# Editing a nanobody against a RelE/ParE family toxin

The target is a type II toxin-antitoxin system RelE/ParE family toxin from Nitrososphaerota.

Target sequence: MNEVKGGLKFMRFFGSLQKSDRFYKEIDSIPETVRDNPQIGDRIQYERIPKCYIAVYGIPNLFRVELSRGWRLVYSLTGKQDQKTIYILEIFDHKDYERRFRY

Starting nanobody, numbered sequentially along the chain: QVQLQESGGGLVQAGGSLRLSCAASGTTFGIKVMGWYRQAPGKERELVASIIGLNWTNYADSVKGRFTISRDNAKNTVYLQMNSLKPEDTAVYYCAVSPKYDDILRGTNPYWGQGTQVTVSS

A model of the two together, with the target as the first chain:
């Protein structure tokens, strides 16, 4: 069974959203979505992964999912085929994402 | 001012199950994060489980696969379903709620329940 975990930065962001916001419900549904299809996001080529992610998180890969309002969620996968851990690292608005990923 | 009412603790034999409940009342509008801590005699208080929304849950490694946290937002209530209980799970269990995730994660300044005793006999 796959497991979804929220990283600290992501959990702090989600914990601050108002429950009535439609975006809140979209984010709250993410564990169900990615648990059954962990590779639903676009894989970011290793060469394009910001070095700080490798240094800080020690991740083997990075995936990106587009959300409403131009926001982006990034996550990493580890583990075996039916026992993957999906680690949700961060969420960005459009401007912050471009700054972090230097597009 | 938030008041927490815990229930569901008690004595149970190893391998058994209990369901803890904690209802929050008062000025609950800002409560976003709920969780359960436990403290066994002579040990530090430890975070057992936390939940944001309905689907974002985290568990201590010692309880994964055995315990399930859930919440009913309409009732402002958090639950802890504890299955396959072991004597090592014996502790006072505390409900904790906060508008901030860090308060639950670090145990700093959440609203605390009064605690409910869980005793697991061999």

All structures and changes in binding here are computed predictions, not measurements.

## 1. I52H and R106G

Problem: This candidate edits the binder's CDR2 and CDR3 loops. Its parent, the starting design, has no reliably modelled position on the target, so the contacts of I52 and R106 are unknown. Which way does predicted binding move?

Solution: Downward, and the parent stays. The candidate cannot be placed reliably either, so no contacts explain the decline.

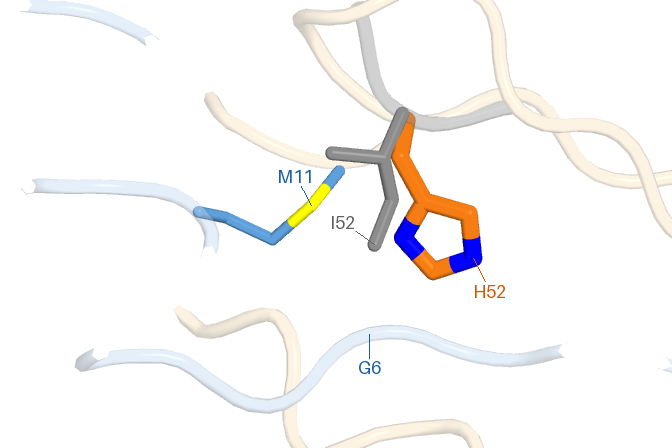
An overlay shows I52H near target G6 and M11, with the old side chain gray, the new one orange and target residues blue. The close-ups each come from a single predicted structure, whose polar contacts are dashed; some don't hold up in repeat predictions, and the text doesn't count them.

## 2. G53W and N55I

Problem: Both edits add hydrophobic bulk to CDR2, at positions with no established contacts. Is the candidate predicted to bind more strongly or more weakly than the parent?

Solution: More weakly, so both edits are dropped. Its placement remains uncertain, as does the cause.

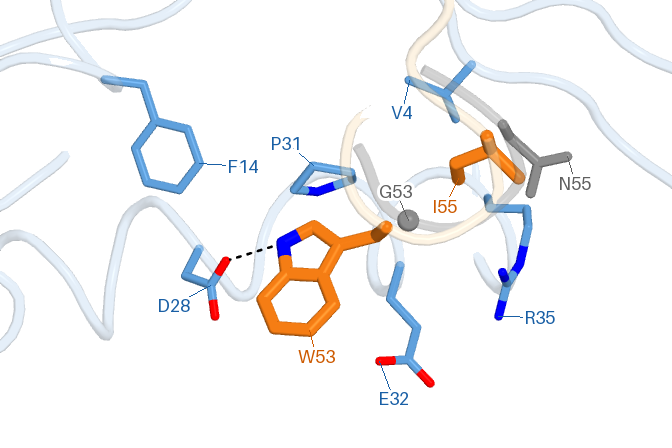
An overlay shows G53W and N55I with target V4, F14, D28, P31, E32 and R35.

## 3. K32G, Y101D and L105F

Problem: CDR1 loses a positive charge, while CDR3 trades tyrosine for an acid and leucine for an aromatic ring. The old residues' partners are unknown. Would this candidate be expected to lose grip?

Solution: Yes, its predicted grip loosens, and the parent stays. There is no dependable complex to show why.

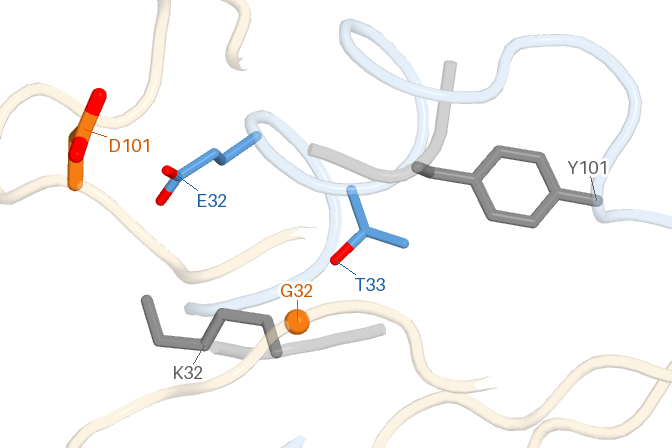
An overlay shows K32G and Y101D with target E32 and T33.

## 4. G53N

Problem: A polar amide replaces a CDR2 glycine whose surroundings are unresolved. In which direction does predicted binding change?

Solution: It deteriorates, and the edit is discarded. No trustworthy contacts emerge, but this lone edit suggests that glycine's small size or backbone flexibility is useful here.

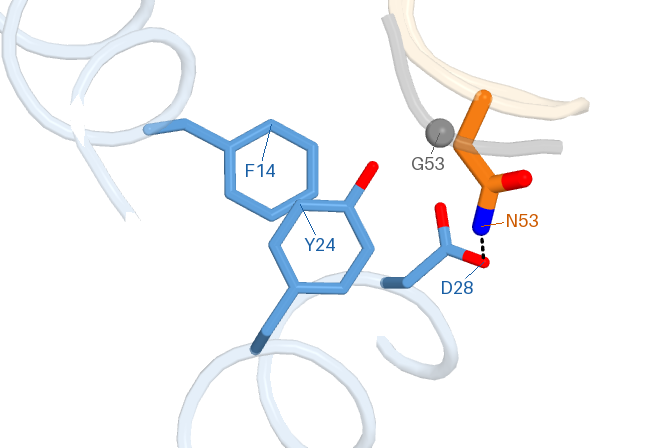
G53N is shown with target F14, Y24 and D28.

## 5. G53Q, Y101W and D102Q

Problem: The CDR2 glycine becomes glutamine, while CDR3 gains a larger ring and loses an acid. None of these positions has known contacts. Is this a stronger or weaker predicted binder?

Solution: Weaker, so the parent stands. With the binding arrangement still unclear, no single edit can be blamed.

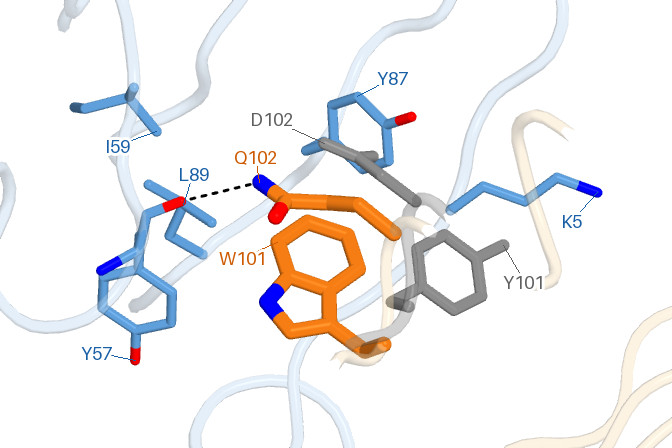
An overlay shows Y101W and D102Q with target K5, Y57, I59, Y87 and L89.

## 6. T28I and D102E

Problem: A CDR1 threonine becomes hydrophobic and the CDR3 acid lengthens by one carbon, again without known partners. Would the modelled grip loosen?

Solution: Yes, and neither edit is kept. The complex is too uncertain to supply a reason.

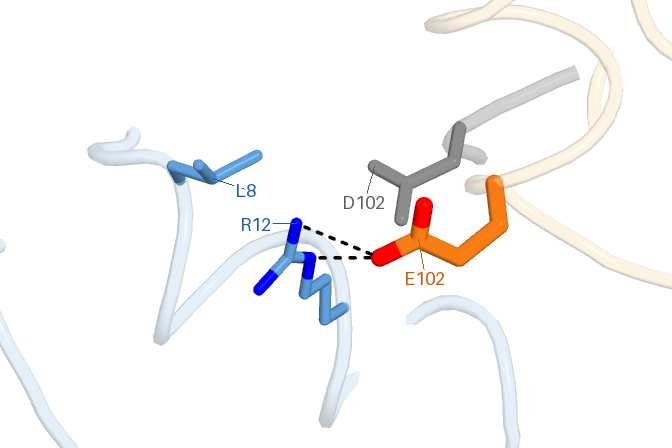
D102E appears beside target L8 and R12.

## 7. F29S and K32R

Problem: In CDR1, whose contacts are undefined, a bulky phenylalanine becomes a small polar serine and lysine becomes arginine. Which way does predicted binding go?

Solution: Upward, and this candidate becomes the parent. The binder now takes a credible position, with its R32 resting against target G15 and hydrogen bonding to the backbone of target L17. Binder S29 makes no consistent contact. Arginine may anchor the loop, or removing phenylalanine may let it settle; the paired edits leave this open.

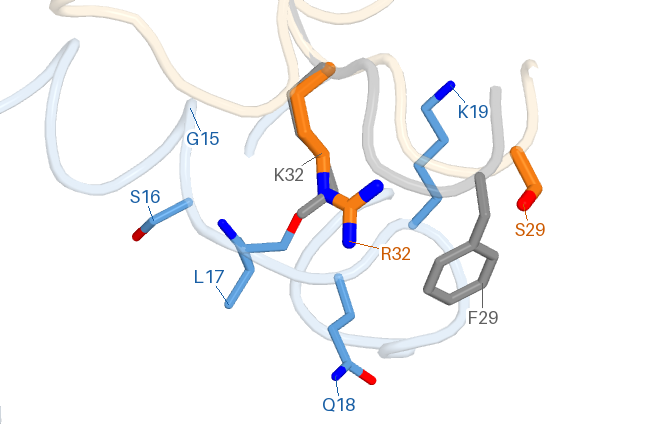
F29S and K32R are shown with the target stretch from G15 to K19.

## 8. R106Y

Problem: Binder R106, in CDR3, sits near target R12, which is also positively charged. Does tyrosine here make a stronger or weaker predicted binder?

Solution: Stronger, and R106Y is carried forward. Y106 only grazes target L8 and R12, so the gain probably owes more to relief of charge repulsion than to new packing.

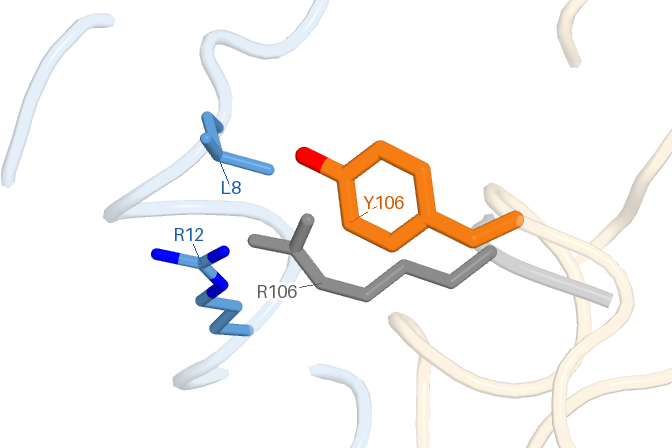
R106Y appears with target L8 and R12.

## 9. I52M

Problem: Binder I52, in CDR2, lies against M11, F14 and G15 on a target helix. Would methionine be expected to cost the binder grip?

Solution: No, the predicted grip tightens greatly, and I52M joins the parent. M52 meets the same residues, so the contacts alone do not explain the gain. Its flexible, unbranched chain may fit this hydrophobic surface better.

Elsewhere, binder R32 leaves target G15 and approaches the like charge of target K19. Binder G53 loses a backbone hydrogen bond to target Y24, and binder Y101 no longer leans on target R12.

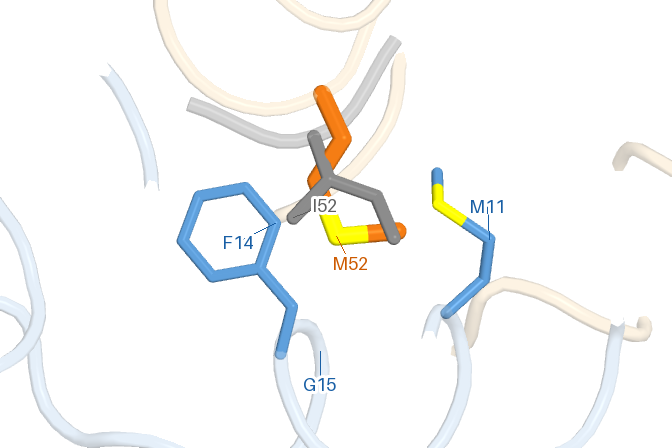
I52M is shown with target M11, F14 and G15.

## 10. Y101K

Problem: Binder Y101, in CDR3, nestles against target L8 and M11. With lysine there, which way does predicted binding move?

Solution: Sharply downward, so Y101 stays. The candidate no longer has a dependable placement. A charged lysine is probably a poor substitute for a ring on this nonpolar patch, and nearby target R12 may repel it.

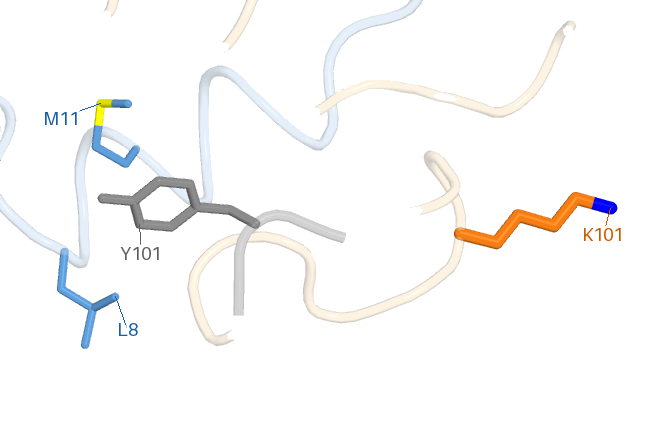
An overlay shows Y101K with target L8 and M11.

## 11. G53H, L54K and T57P

Problem: In the binder's CDR2, G53 skims target F14, Y24 and D28, the L54 backbone hydrogen bonds to target D28, and T57 brushes target V4. Is the edited loop predicted to bind more strongly or more weakly?

Solution: Far more weakly, with no credible complex, and the parent remains. Histidine may crowd the target, or proline may distort the loop, but their effects cannot be separated from that of L54K.

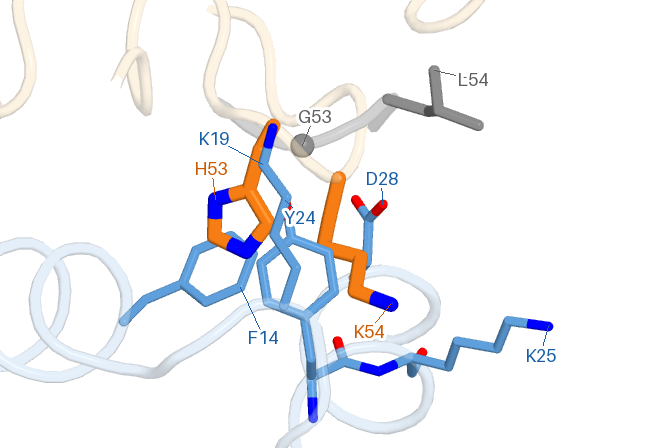
An overlay shows G53H and L54K with target F14, K19, Y24, K25 and D28.

## 12. I31D, G53L and N55Q

Problem: Binder I31, in CDR1, lightly contacts target K19, and G53 grazes target F14, Y24 and D28. Binder N55, in CDR2, hydrogen bonds with target D28 and rests on target P31 and E32. Would these edits loosen the predicted grip?

Solution: Yes, severely, and all are dropped. The binder's position becomes uncertain. Larger residues at 53 and 55 could disturb the hydrogen bonding around target D28, though the new acid at 31 may also contribute.

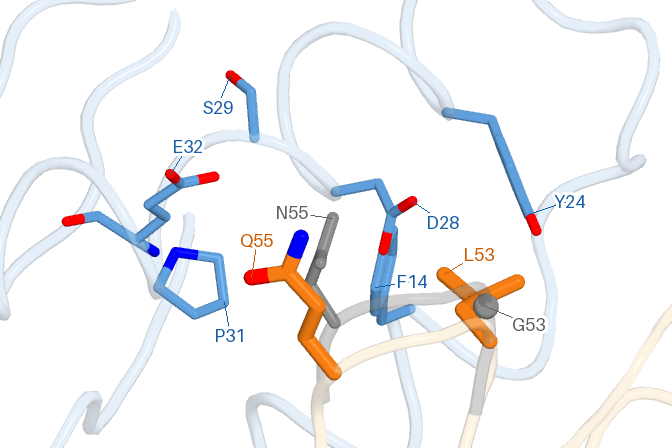
G53L and N55Q are shown with target F14, Y24, D28, S29, P31 and E32.

## 13. R32K, N58D and L105K

Problem: Binder R32 (CDR1) hydrogen bonds to the target L17 backbone, close to the positive target K19. Binder N58 (CDR2) and L105 (CDR3) just reach target K5 and L8, respectively. In which direction does predicted binding shift?

Solution: Upward, and all three edits enter the parent. The restored K32 hydrogen bonds to the backbones of target G15 and L17 and lies along target K19. Binder D58 sits near the like charge of target E3, and K105 has no lasting partner. The contacts make K32 a plausible source of the gain, but no candidate isolates it.

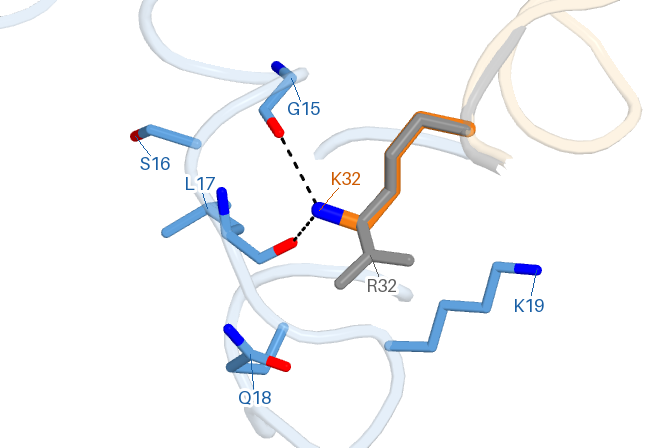
R32K is shown with the target stretch from G15 to K19.

## 14. S29A

Problem: Binder S29, in CDR1, has only glancing contact with target K19. Is the alanine candidate a stronger or weaker predicted binder?

Solution: Neither, it is about on par, and the parent keeps serine. A29 makes the same faint contact, suggesting that the hydroxyl contributes little.

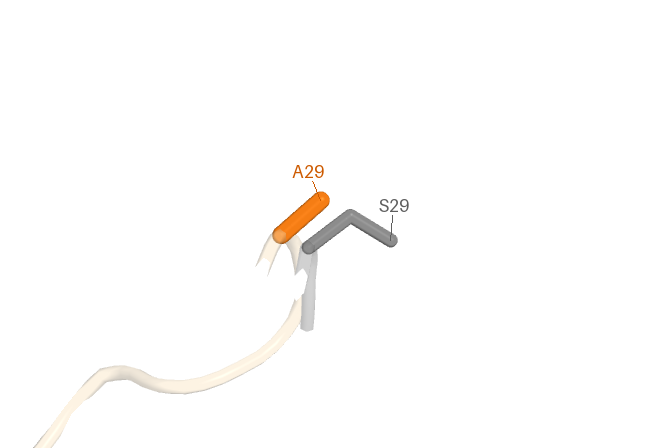
S29A is shown with no target residue close enough to draw.

## 15. D58E

Problem: Binder D58, in CDR2, lies near another acid, target E3. Would the longer glutamate be expected to lose grip?

Solution: No, the predicted grip stays about the same, and D58 remains. E58 escapes the close approach to target E3 and brushes target G6 and M11. That repulsion may be minor, or its relief may be offset by placing a charge near a nonpolar surface.

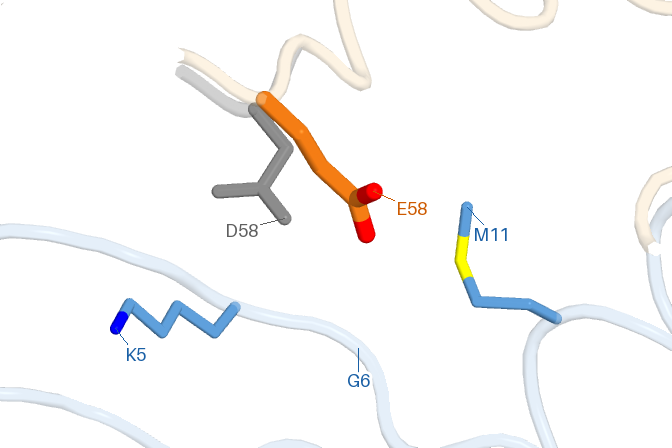
D58E appears with target K5, G6 and M11.

## 16. G53Y and W56L

Problem: In CDR2, binder G53 skims target F14, Y24 and D28. Binder W56 sits among target V4, G6, F10, M11, F14, D28, I30, P31 and I88, and hydrogen bonds to the target I27 backbone. Which way do the edits move predicted binding?

Solution: Steeply downward, with no reliable placement, so the parent stays. Leucine cannot supply tryptophan's side-chain hydrogen bond and probably underfills this pocket. Tyrosine at 53 could also account for the loss.

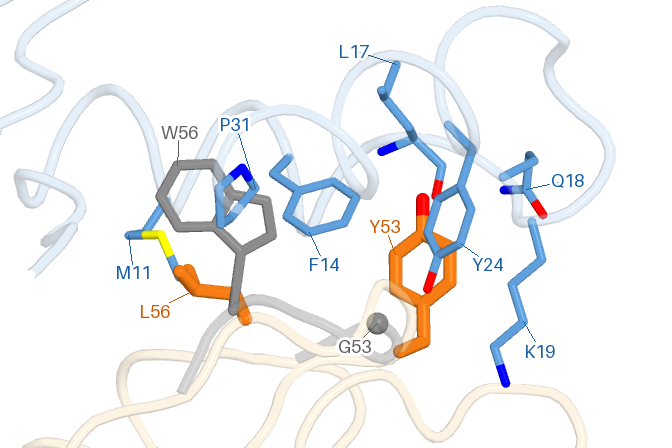
An overlay shows G53Y and W56L with target M11, F14, L17, Q18, K19, Y24 and P31.

## 17. G53E and D102S

Problem: Binder G53, in CDR2, lies just within reach of target F14, Y24 and D28, while D102, in CDR3, forms a salt bridge with target R12. Is this candidate a stronger or weaker predicted binder?

Solution: Much weaker, and the parent is kept. The candidate's contacts cannot be trusted. Serine cannot form the salt bridge, and glutamate may crowd the site or repel target D28; either edit could be responsible.

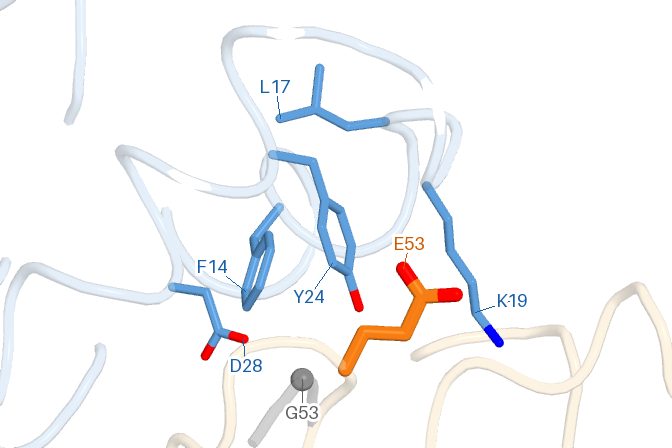
An overlay shows G53E with target F14, L17, K19, Y24 and D28.

## What this target wants from a binder

The best design is candidate 13, which carries F29S, I52M, N58D, L105K and R106Y. It is predicted to bind far better than the start, through a confidently modelled interface.

Final sequence: QVQLQESGGGLVQAGGSLRLSCAASGTTSGIKVMGWYRQAPGKERELVASIMGLNWTDYADSVKGRFTISRDNAKNTVYLQMNSLKPEDTAVYYCAVSPKYDDIKYGTNPYWGQGTQVTVSS

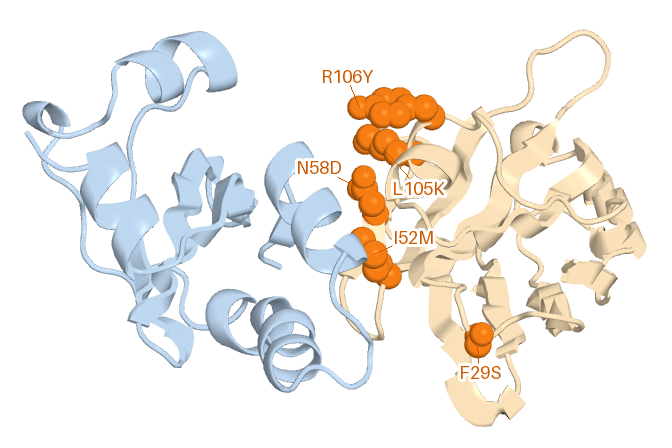
The whole final complex shows the target in pale blue and the binder in pale orange, with side chains that differ from the start as orange spheres.

The predictions favor a hydrophobic core built on CDR2. Binder M52, the clearest single-edit gain, lays a flexible chain against target M11, F14 and G15, while W56 fills the neighboring pocket with a large ring. Binder L54 and N55 add backbone hydrogen bonds to target D28.

In CDR3, they favor aromatic Y101 and Y106 against target L8, with acidic D102 facing target R12. In CDR1, they favor a long hydrogen-bond donor at 32 that reaches the target backbone, and accept either serine or alanine at 29. Binder I31 adds a backbone hydrogen bond to target K19, and framework K64 forms a salt bridge with target E3. Support for K32, N55, W56 and D102 rests on contacts and combined edits only.

The predictions argue against positive charge at binder 101 or 106, near target R12. They also argue against replacing binder G53: every candidate that does so fares worse, although only G53N tests that position alone.